User: The target is a short-chain dehydrogenase from Mesangiospermae: MRGHNSMENQGKKVLLTSNGDEISINIAYHLAQRGCRLVLMGNEGQLRSAADKIKGSLSGVVSVEVVGLDMEEESEAVFDDAVEKARRVLGNLDAFVNCYSYEGELTD

The starting nanobody, numbered sequentially along the chain, is: QVQLVESGGGLVQAGGSLRLSCAASGRTSSSAIYGWFRQAPGKEREFVAVVIWSLGYTDYAHSVKGRFTISRDNAKNTVYLQMNSLKPEDTAVYYCAVKVSVGRGRSRQYWGQGTQVTVSS

This is the structural model for those sequences.
Amino acid sequence: MRGHNSMENQGKKVLLTSNGDEISINIAYHLAQRGCRLVLMGNEGQLRSAADKIKGSLSGVVSVEVVGLDMEEESEAVFDDAVEKARRVLGNLDAFVNCYSYEGELTD
Amino acid sequence: QVQLVESGGGLVQAGGSLRLSCAASGRTSSSAIYGWFRQAPGKEREFVAVVIWSLGYTDYAHSVKGRFTISRDNAKNTVYLQMNSLKPEDTAVYYCAVKVSVGRGRSRQYWGQGTQVTVSS
């Protein structure tokens, strides 16, 4: 039934960190539109709302999942566990898009 | 440490074109995310365009889609913003920014000094 499924990208599994801003969400939207499977990582409630909007805005089957993580967490082990959860959801991980950033941060 | 230098701004009549350049120096990577932002007098800075080189991804603010094009020169570590069909409401200081990973899914954002674009009617 899916006779023109050339836009589906079965090989692209993407983890994207996000603070829910317009930039990161537009990136997620267009990656989903290209057929990528996504996990959004960050504030769970905020990102579930964003994921729902992306899925509602696109016709066809899209995969946008959320893994919650307090991005202020300093433990590498906690971060690694969250990434592993995302990898399990996706099956593998083809790209990591780091879009979680602080506005005006100047620390070196 | 990353430094960004914008150029190409100026005065142009409505309907005209300009090309902005953002030359990056310092350590960046293919995963770096570059963006253009603008700020008109008395307004908050707003997103204009973004590119992720590693994914070949670009995107634009709704107000500039179809008129502006972000691109890069692979050899020069330089990002461009081609601005066509300019309107007076495009008048602003345009800033280049880059997001560079600092670990654990977080990034540091660096900004250029800005370049003035003025579109007269």

Expert: Every structure and outcome here comes from a prediction model, and nothing has been measured.

User: What happens with leucine in place of the binder's Val102, a CDR3 residue with no steady target contact?

Expert: This variant is predicted to bind better and becomes the current lead. Leucine packs against the target's Tyr102 and Leu106, probably because its extra length reaches a hydrophobic patch that valine misses.

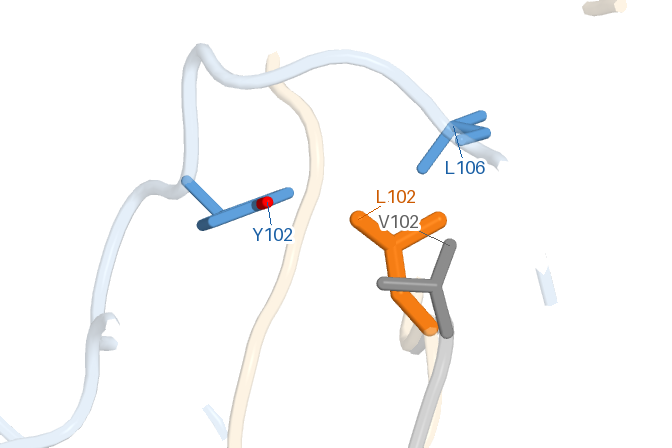
Leucine (orange) in place of Val102 (gray), with the target's Tyr102 and Leu106 (blue). In every panel, a dashed line is a polar contact in that particular model; a bond that most other predictions lack is treated as absent in the text.

User: In CDR2, Asp59 lies against the target's His30 and hydrogen-bonds to it. What about leucine there?

Expert: The modelled interaction gets much stronger, and the mutation is carried forward. Leucine touches the target's His30, Leu31 and Arg34, while the binder's Tyr57 shifts from His30 to Lys12 and its Trp111 meets Ile23. This helix face seems to favor nonpolar packing over a charged hydrogen-bond partner.

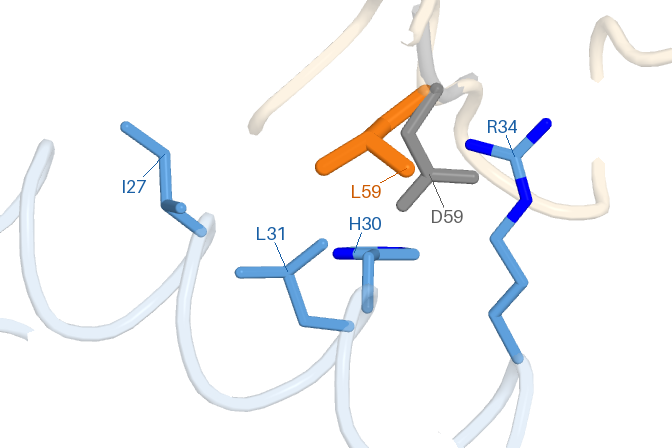
Leucine in place of Asp59 near the target's His30, Leu31 and Arg34, with the old binder overlaid on the new pose.

User: And histidine in place of CDR3's Gln109, which rests on the target's Ile23?

Expert: It is predicted to bind far worse, so glutamine stays. Histidine contacts and hydrogen-bonds to the target's Ser101 but leaves Ile23. The rigid ring may fit poorly where a flexible side chain can settle.

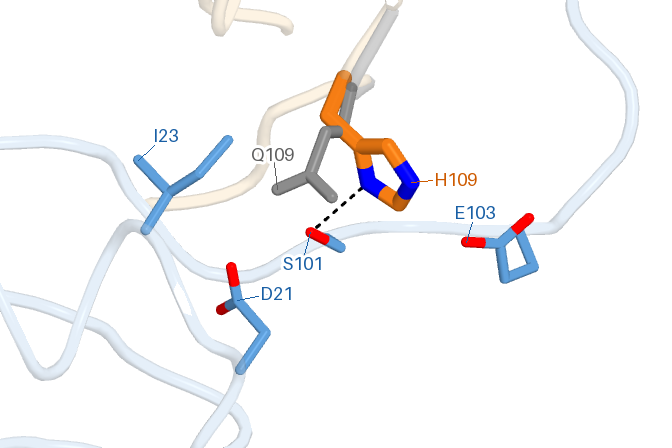
Histidine in place of Gln109, with the target's Asp21, Ile23 and Ser101.

User: Gly103 in CDR3 has no stable contact with the target. What does arginine do there?

Expert: Predicted binding hardly moves, and the current lead stands. Arginine forms a salt bridge with the target's Glu76 and touches Asp108. The cost of taking these charges out of water may cancel their attraction.

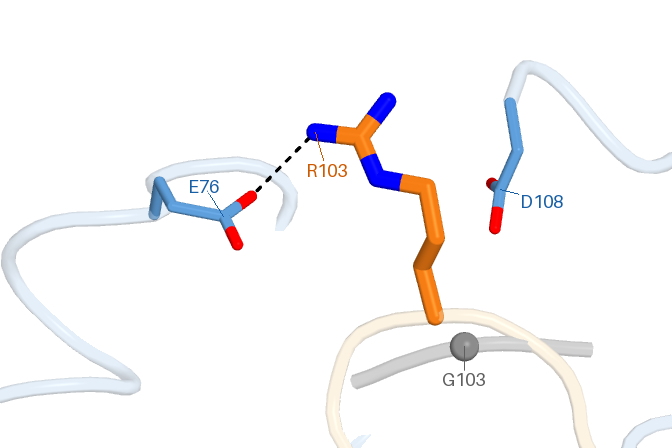
Arginine in place of Gly103, with the target's Glu76 and Asp108.

User: The binder's Ser107, in CDR3, pairs backbone to backbone with the target's Tyr100 and Tyr102, and makes another hydrogen bond to Tyr100's backbone. What about leucine?

Expert: The variant is much less likely to bind, by the model, and is dropped. No reliable binding arrangement emerges. Leucine lacks serine's hydroxyl, and its bulk may keep the two backbones from pairing.

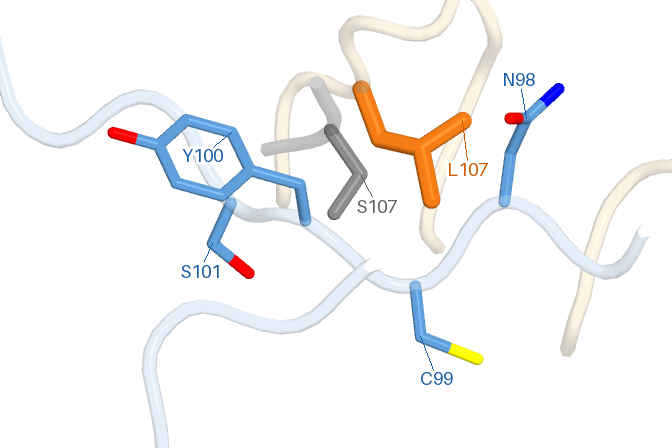
Leucine in place of Ser107, with the target's Asn98, Cys99, Tyr100 and Ser101.

User: How about lysine in place of the binder's Ser101, which hydrogen-bonds from CDR3 to the target's Asn98?

Expert: The modelled interaction is about as strong, so serine remains. Lysine lies against Asn98 without the hydrogen bond, suggesting that packing can substitute for it.

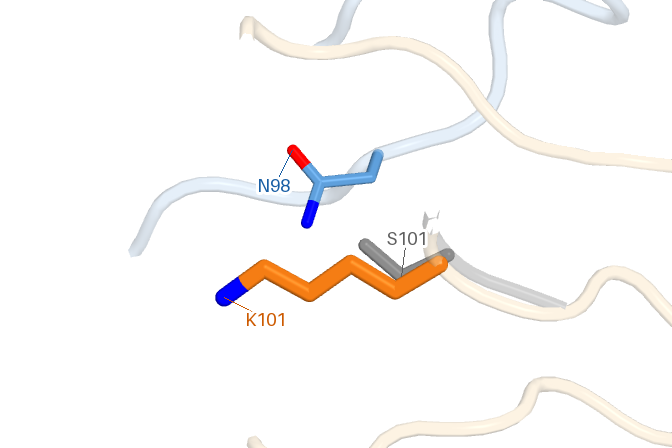
Lysine in place of Ser101, beside the target's Asn98.

User: The binder's Leu102 sits against the target's Tyr102 and Leu106. What if it becomes asparagine?

Expert: That is expected to hurt, and leucine is kept. Asparagine holds no steady contact, and new hydrogen bonds from the binder's Ser107 and Gln109 apparently do not compensate. As with valine, the likely shortfall is the lack of a nonpolar side chain long enough to reach the patch.

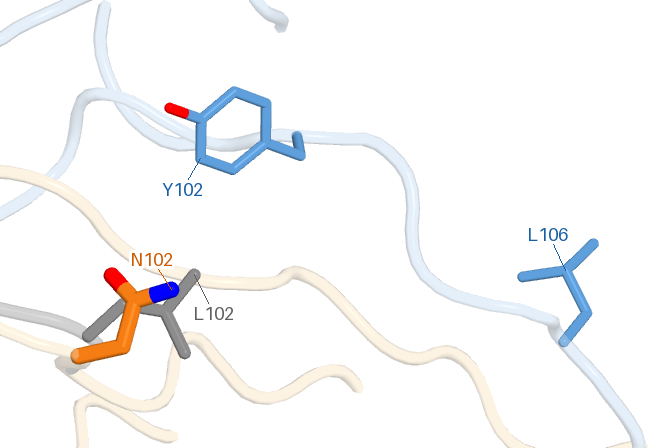
Asparagine in place of Leu102, with the target's Tyr102 and Leu106.

User: What about phenylalanine in place of Tyr110, a CDR3 residue without a lasting target contact?

Expert: The prediction is essentially unchanged, and tyrosine stays. Phenylalanine does not engage the target either, so the hydroxyl seems to matter little.

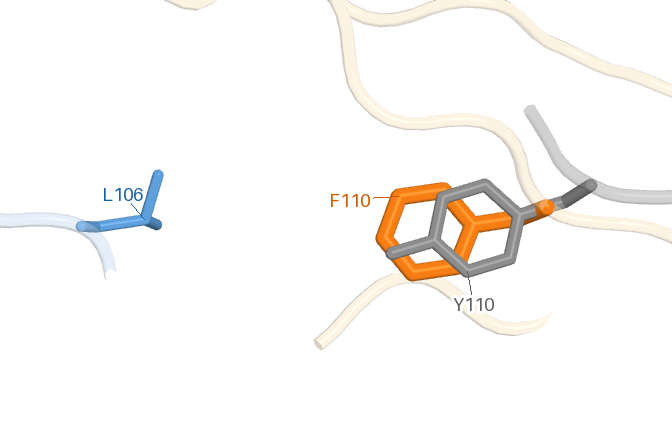
Phenylalanine in place of Tyr110, with the target's Leu106.

User: CDR3's Arg104 leans on the target's Glu76 and Phe79. How does lysine compare?

Expert: It is predicted to bind about equally well and is not adopted. Lysine keeps Phe79 but loses Glu76, while the binder's Arg106 gains a hydrogen bond to the backbone of the target's Glu73. Either long side chain can apparently cover the aromatic ring.

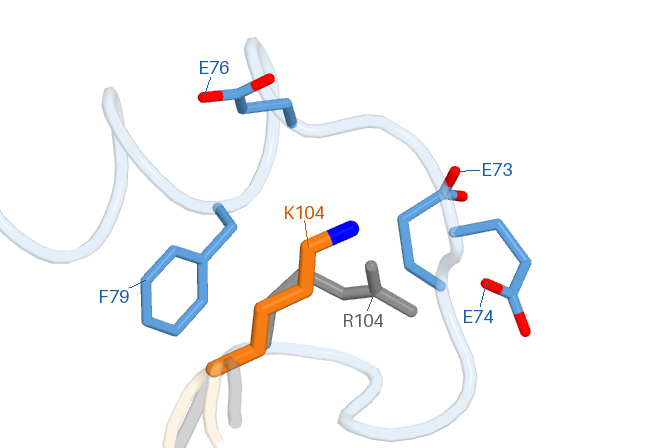
Lysine in place of Arg104, with the target's Glu73, Glu76 and Phe79.

User: Lys99 in CDR3 forms a salt bridge with the target's Asp21, touches Ile23 and Cys99, and hydrogen-bonds to Ser101 and the Cys99 backbone. What about valine?

Expert: This mutation is predicted to strengthen binding and joins the current lead. Valine keeps only the Ile23 contact, but the binder's Gln109 now hydrogen-bonds to the target's Asp21 and packs against its Ser101. Burying lysine's charge may have cost more than its bonds repaid, and glutamine can take over part of its polar role.

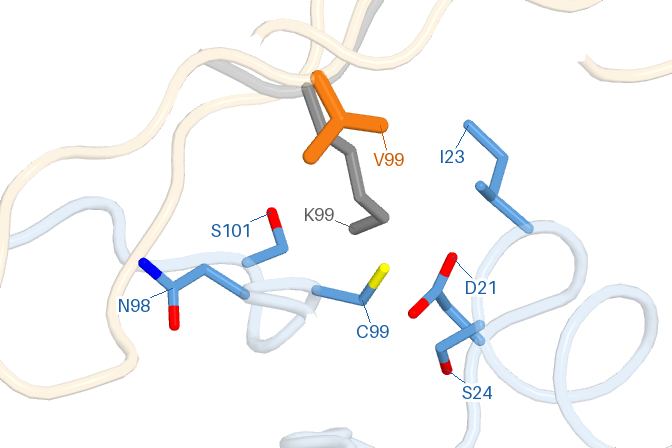
Valine in place of Lys99, with the target's Asp21, Ile23, Cys99 and Ser101.

User: Ser54 in CDR2 only grazes the target's strand at Ala95, Phe96 and Val97. What happens with tryptophan?

Expert: It is expected neither to help nor to hurt, so serine stays. Tryptophan hydrogen-bonds to the Phe96 backbone, and the binder's Leu59 picks up the target's Arg34. However, the binder's Leu55 loses the target's Val14 and Leu31, which may offset those gains.

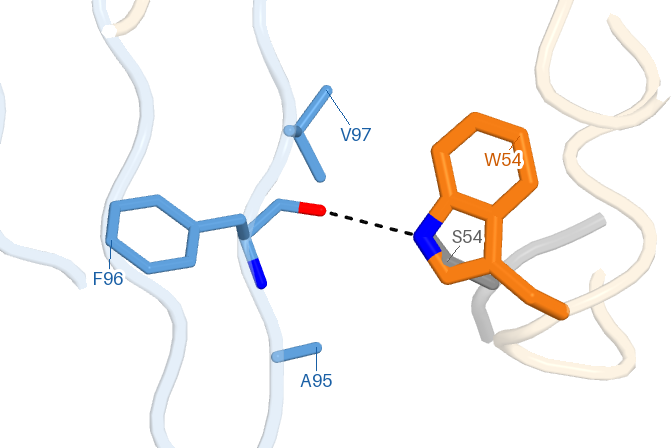
Tryptophan in place of Ser54, with the target's Ala95, Phe96 and Val97.

User: And tyrosine in place of that same Ser54?

Expert: Again the modelled interaction holds level, and the current lead is unchanged. Tyrosine makes the same bond to Phe96, with the same gain at Leu59 and losses at Leu55. Large rings here seem to trade one contact for another.

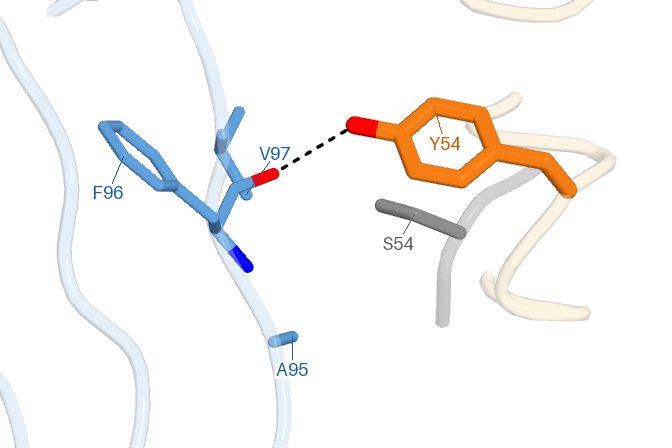
Tyrosine in place of Ser54, with the target's Ala95, Phe96 and Val97.

User: CDR3's Ala97 just brushes the target's Ile23. What about leucine?

Expert: The variant is about as likely to bind, by the model, and is set aside. Leucine packs against Ile23, but the binder's Val99 loses that contact, and other packing shifts nearby. The two side chains may compete for one surface.

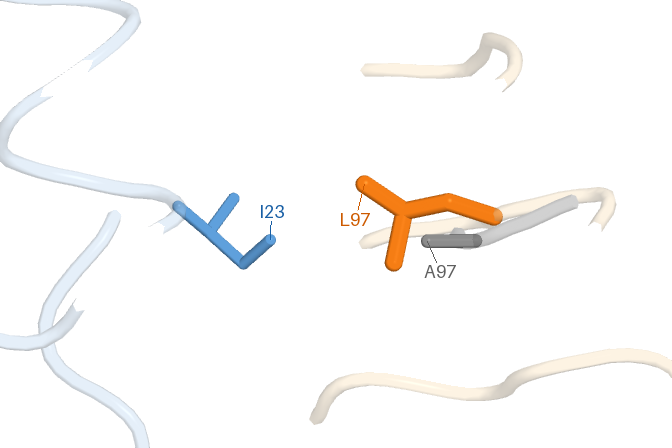
Leucine in place of Ala97, beside the target's Ile23.

User: Arg106 in CDR3 hydrogen-bonds to the backbone of the target's Met71 and Glu73 and rests on its Tyr102. What does isoleucine do?

Expert: Predicted binding is similar, so arginine remains. Isoleucine packs against Met71 and Tyr102, while the binder's Leu102 loses touch with that tyrosine. Nonpolar contact appears to roughly replace the hydrogen bonds.

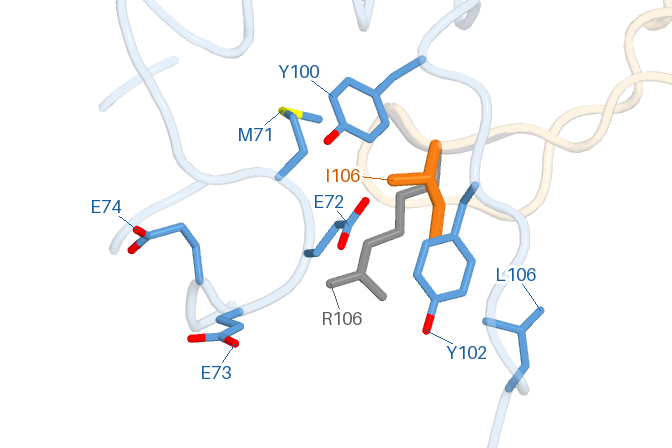
Isoleucine in place of Arg106, with the target's Met71, Glu73 and Tyr102.

User: In the current lead, the binder's Arg104 touches the target's Phe79. How about tyrosine there?

Expert: No real change is predicted, and arginine stays. Tyrosine contacts Phe79 and Glu76 and hydrogen-bonds to the latter. Since arginine, lysine and tyrosine fare alike, a positive charge seems unnecessary here.

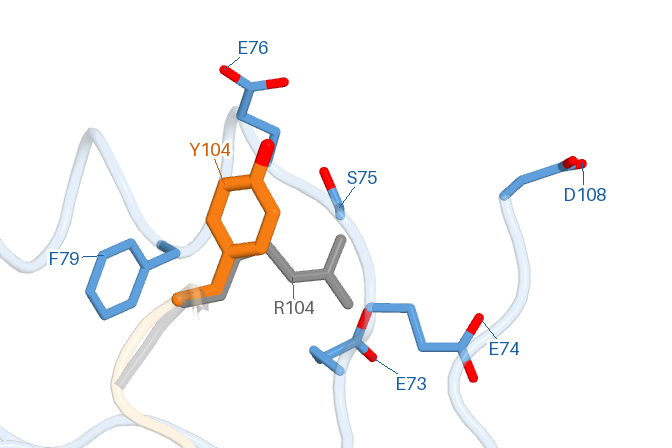
Tyrosine in place of Arg104, with the target's Glu76 and Phe79.

User: What about methionine in place of the binder's Leu59, which lies on the target's His30 and Leu31?

Expert: The modelled strength stays about the same, and leucine is retained. Methionine covers both residues too, which suggests that hydrophobic character matters more than exact shape.

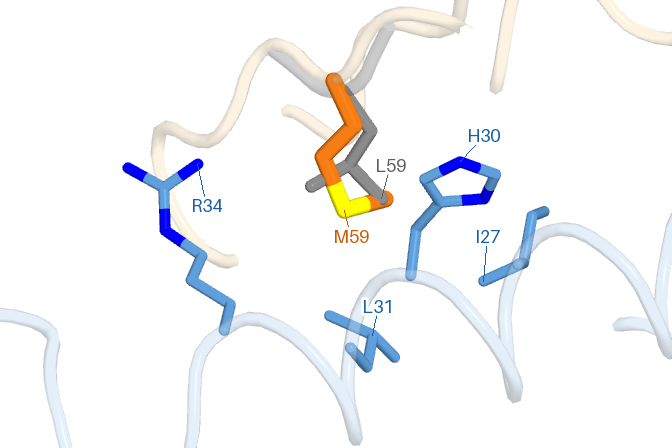
Methionine in place of Leu59, with the target's His30, Leu31 and Arg34.

User: CDR2's Tyr57 contacts the target's Lys12, Leu31, Arg34 and Cys36. What happens with aspartate?

Expert: It is predicted to bind about as well, so tyrosine stays. Aspartate gives up the ring's packing for a salt bridge with Arg34. That bridge, plus new contacts from the binder's Ile52 and Leu55 to the target's Val97, may make up the difference.

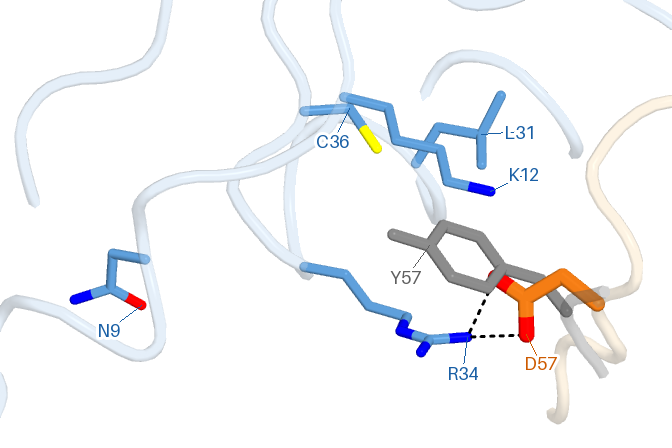
Aspartate in place of Tyr57, with the target's Lys12, Leu31, Arg34 and Cys36.

User: Which design is best overall?

Expert: The one with leucine in place of Asp59, valine in place of Lys99 and leucine in place of Val102. It is predicted to bind far better than the start, with a confidently modelled interface.

Its sequence is: QVQLVESGGGLVQAGGSLRLSCAASGRTSSSAIYGWFRQAPGKEREFVAVVIWSLGYTLYAHSVKGRFTISRDNAKNTVYLQMNSLKPEDTAVYYCAVVVSLGRGRSRQYWGQGTQVTVSS

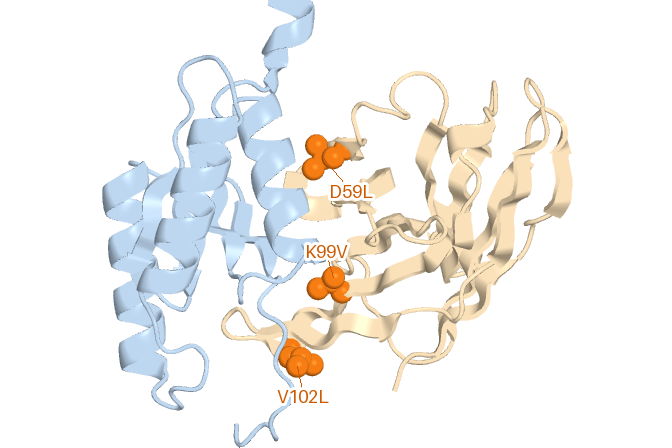
The final complex, with the target pale blue, the binder pale orange and the mutated side chains as orange spheres.

User: What does this target want from a binder?

Expert: The predictions favor hydrophobic side chains at three binder positions: leucine or methionine at 59 against the target's His30 and Leu31, valine at 99 against Ile23, and leucine at 102 against Tyr102 and Leu106. They also favor a small serine at binder position 107, where CDR3 pairs with the target's backbone at Tyr100 and Tyr102, and glutamine at 109, which reaches the target's Asp21, Ile23 and Ser101.

Binder positions 54, 57, 97, 101, 103, 104, 106 and 110 tolerate the substitutions tried, but added hydrogen bonds or salt bridges there bring no clear predicted gain. The changes to avoid, by the model, are leucine at 107, histidine at 109, asparagine at 102, and a return to the charged aspartate at 59 or lysine at 99.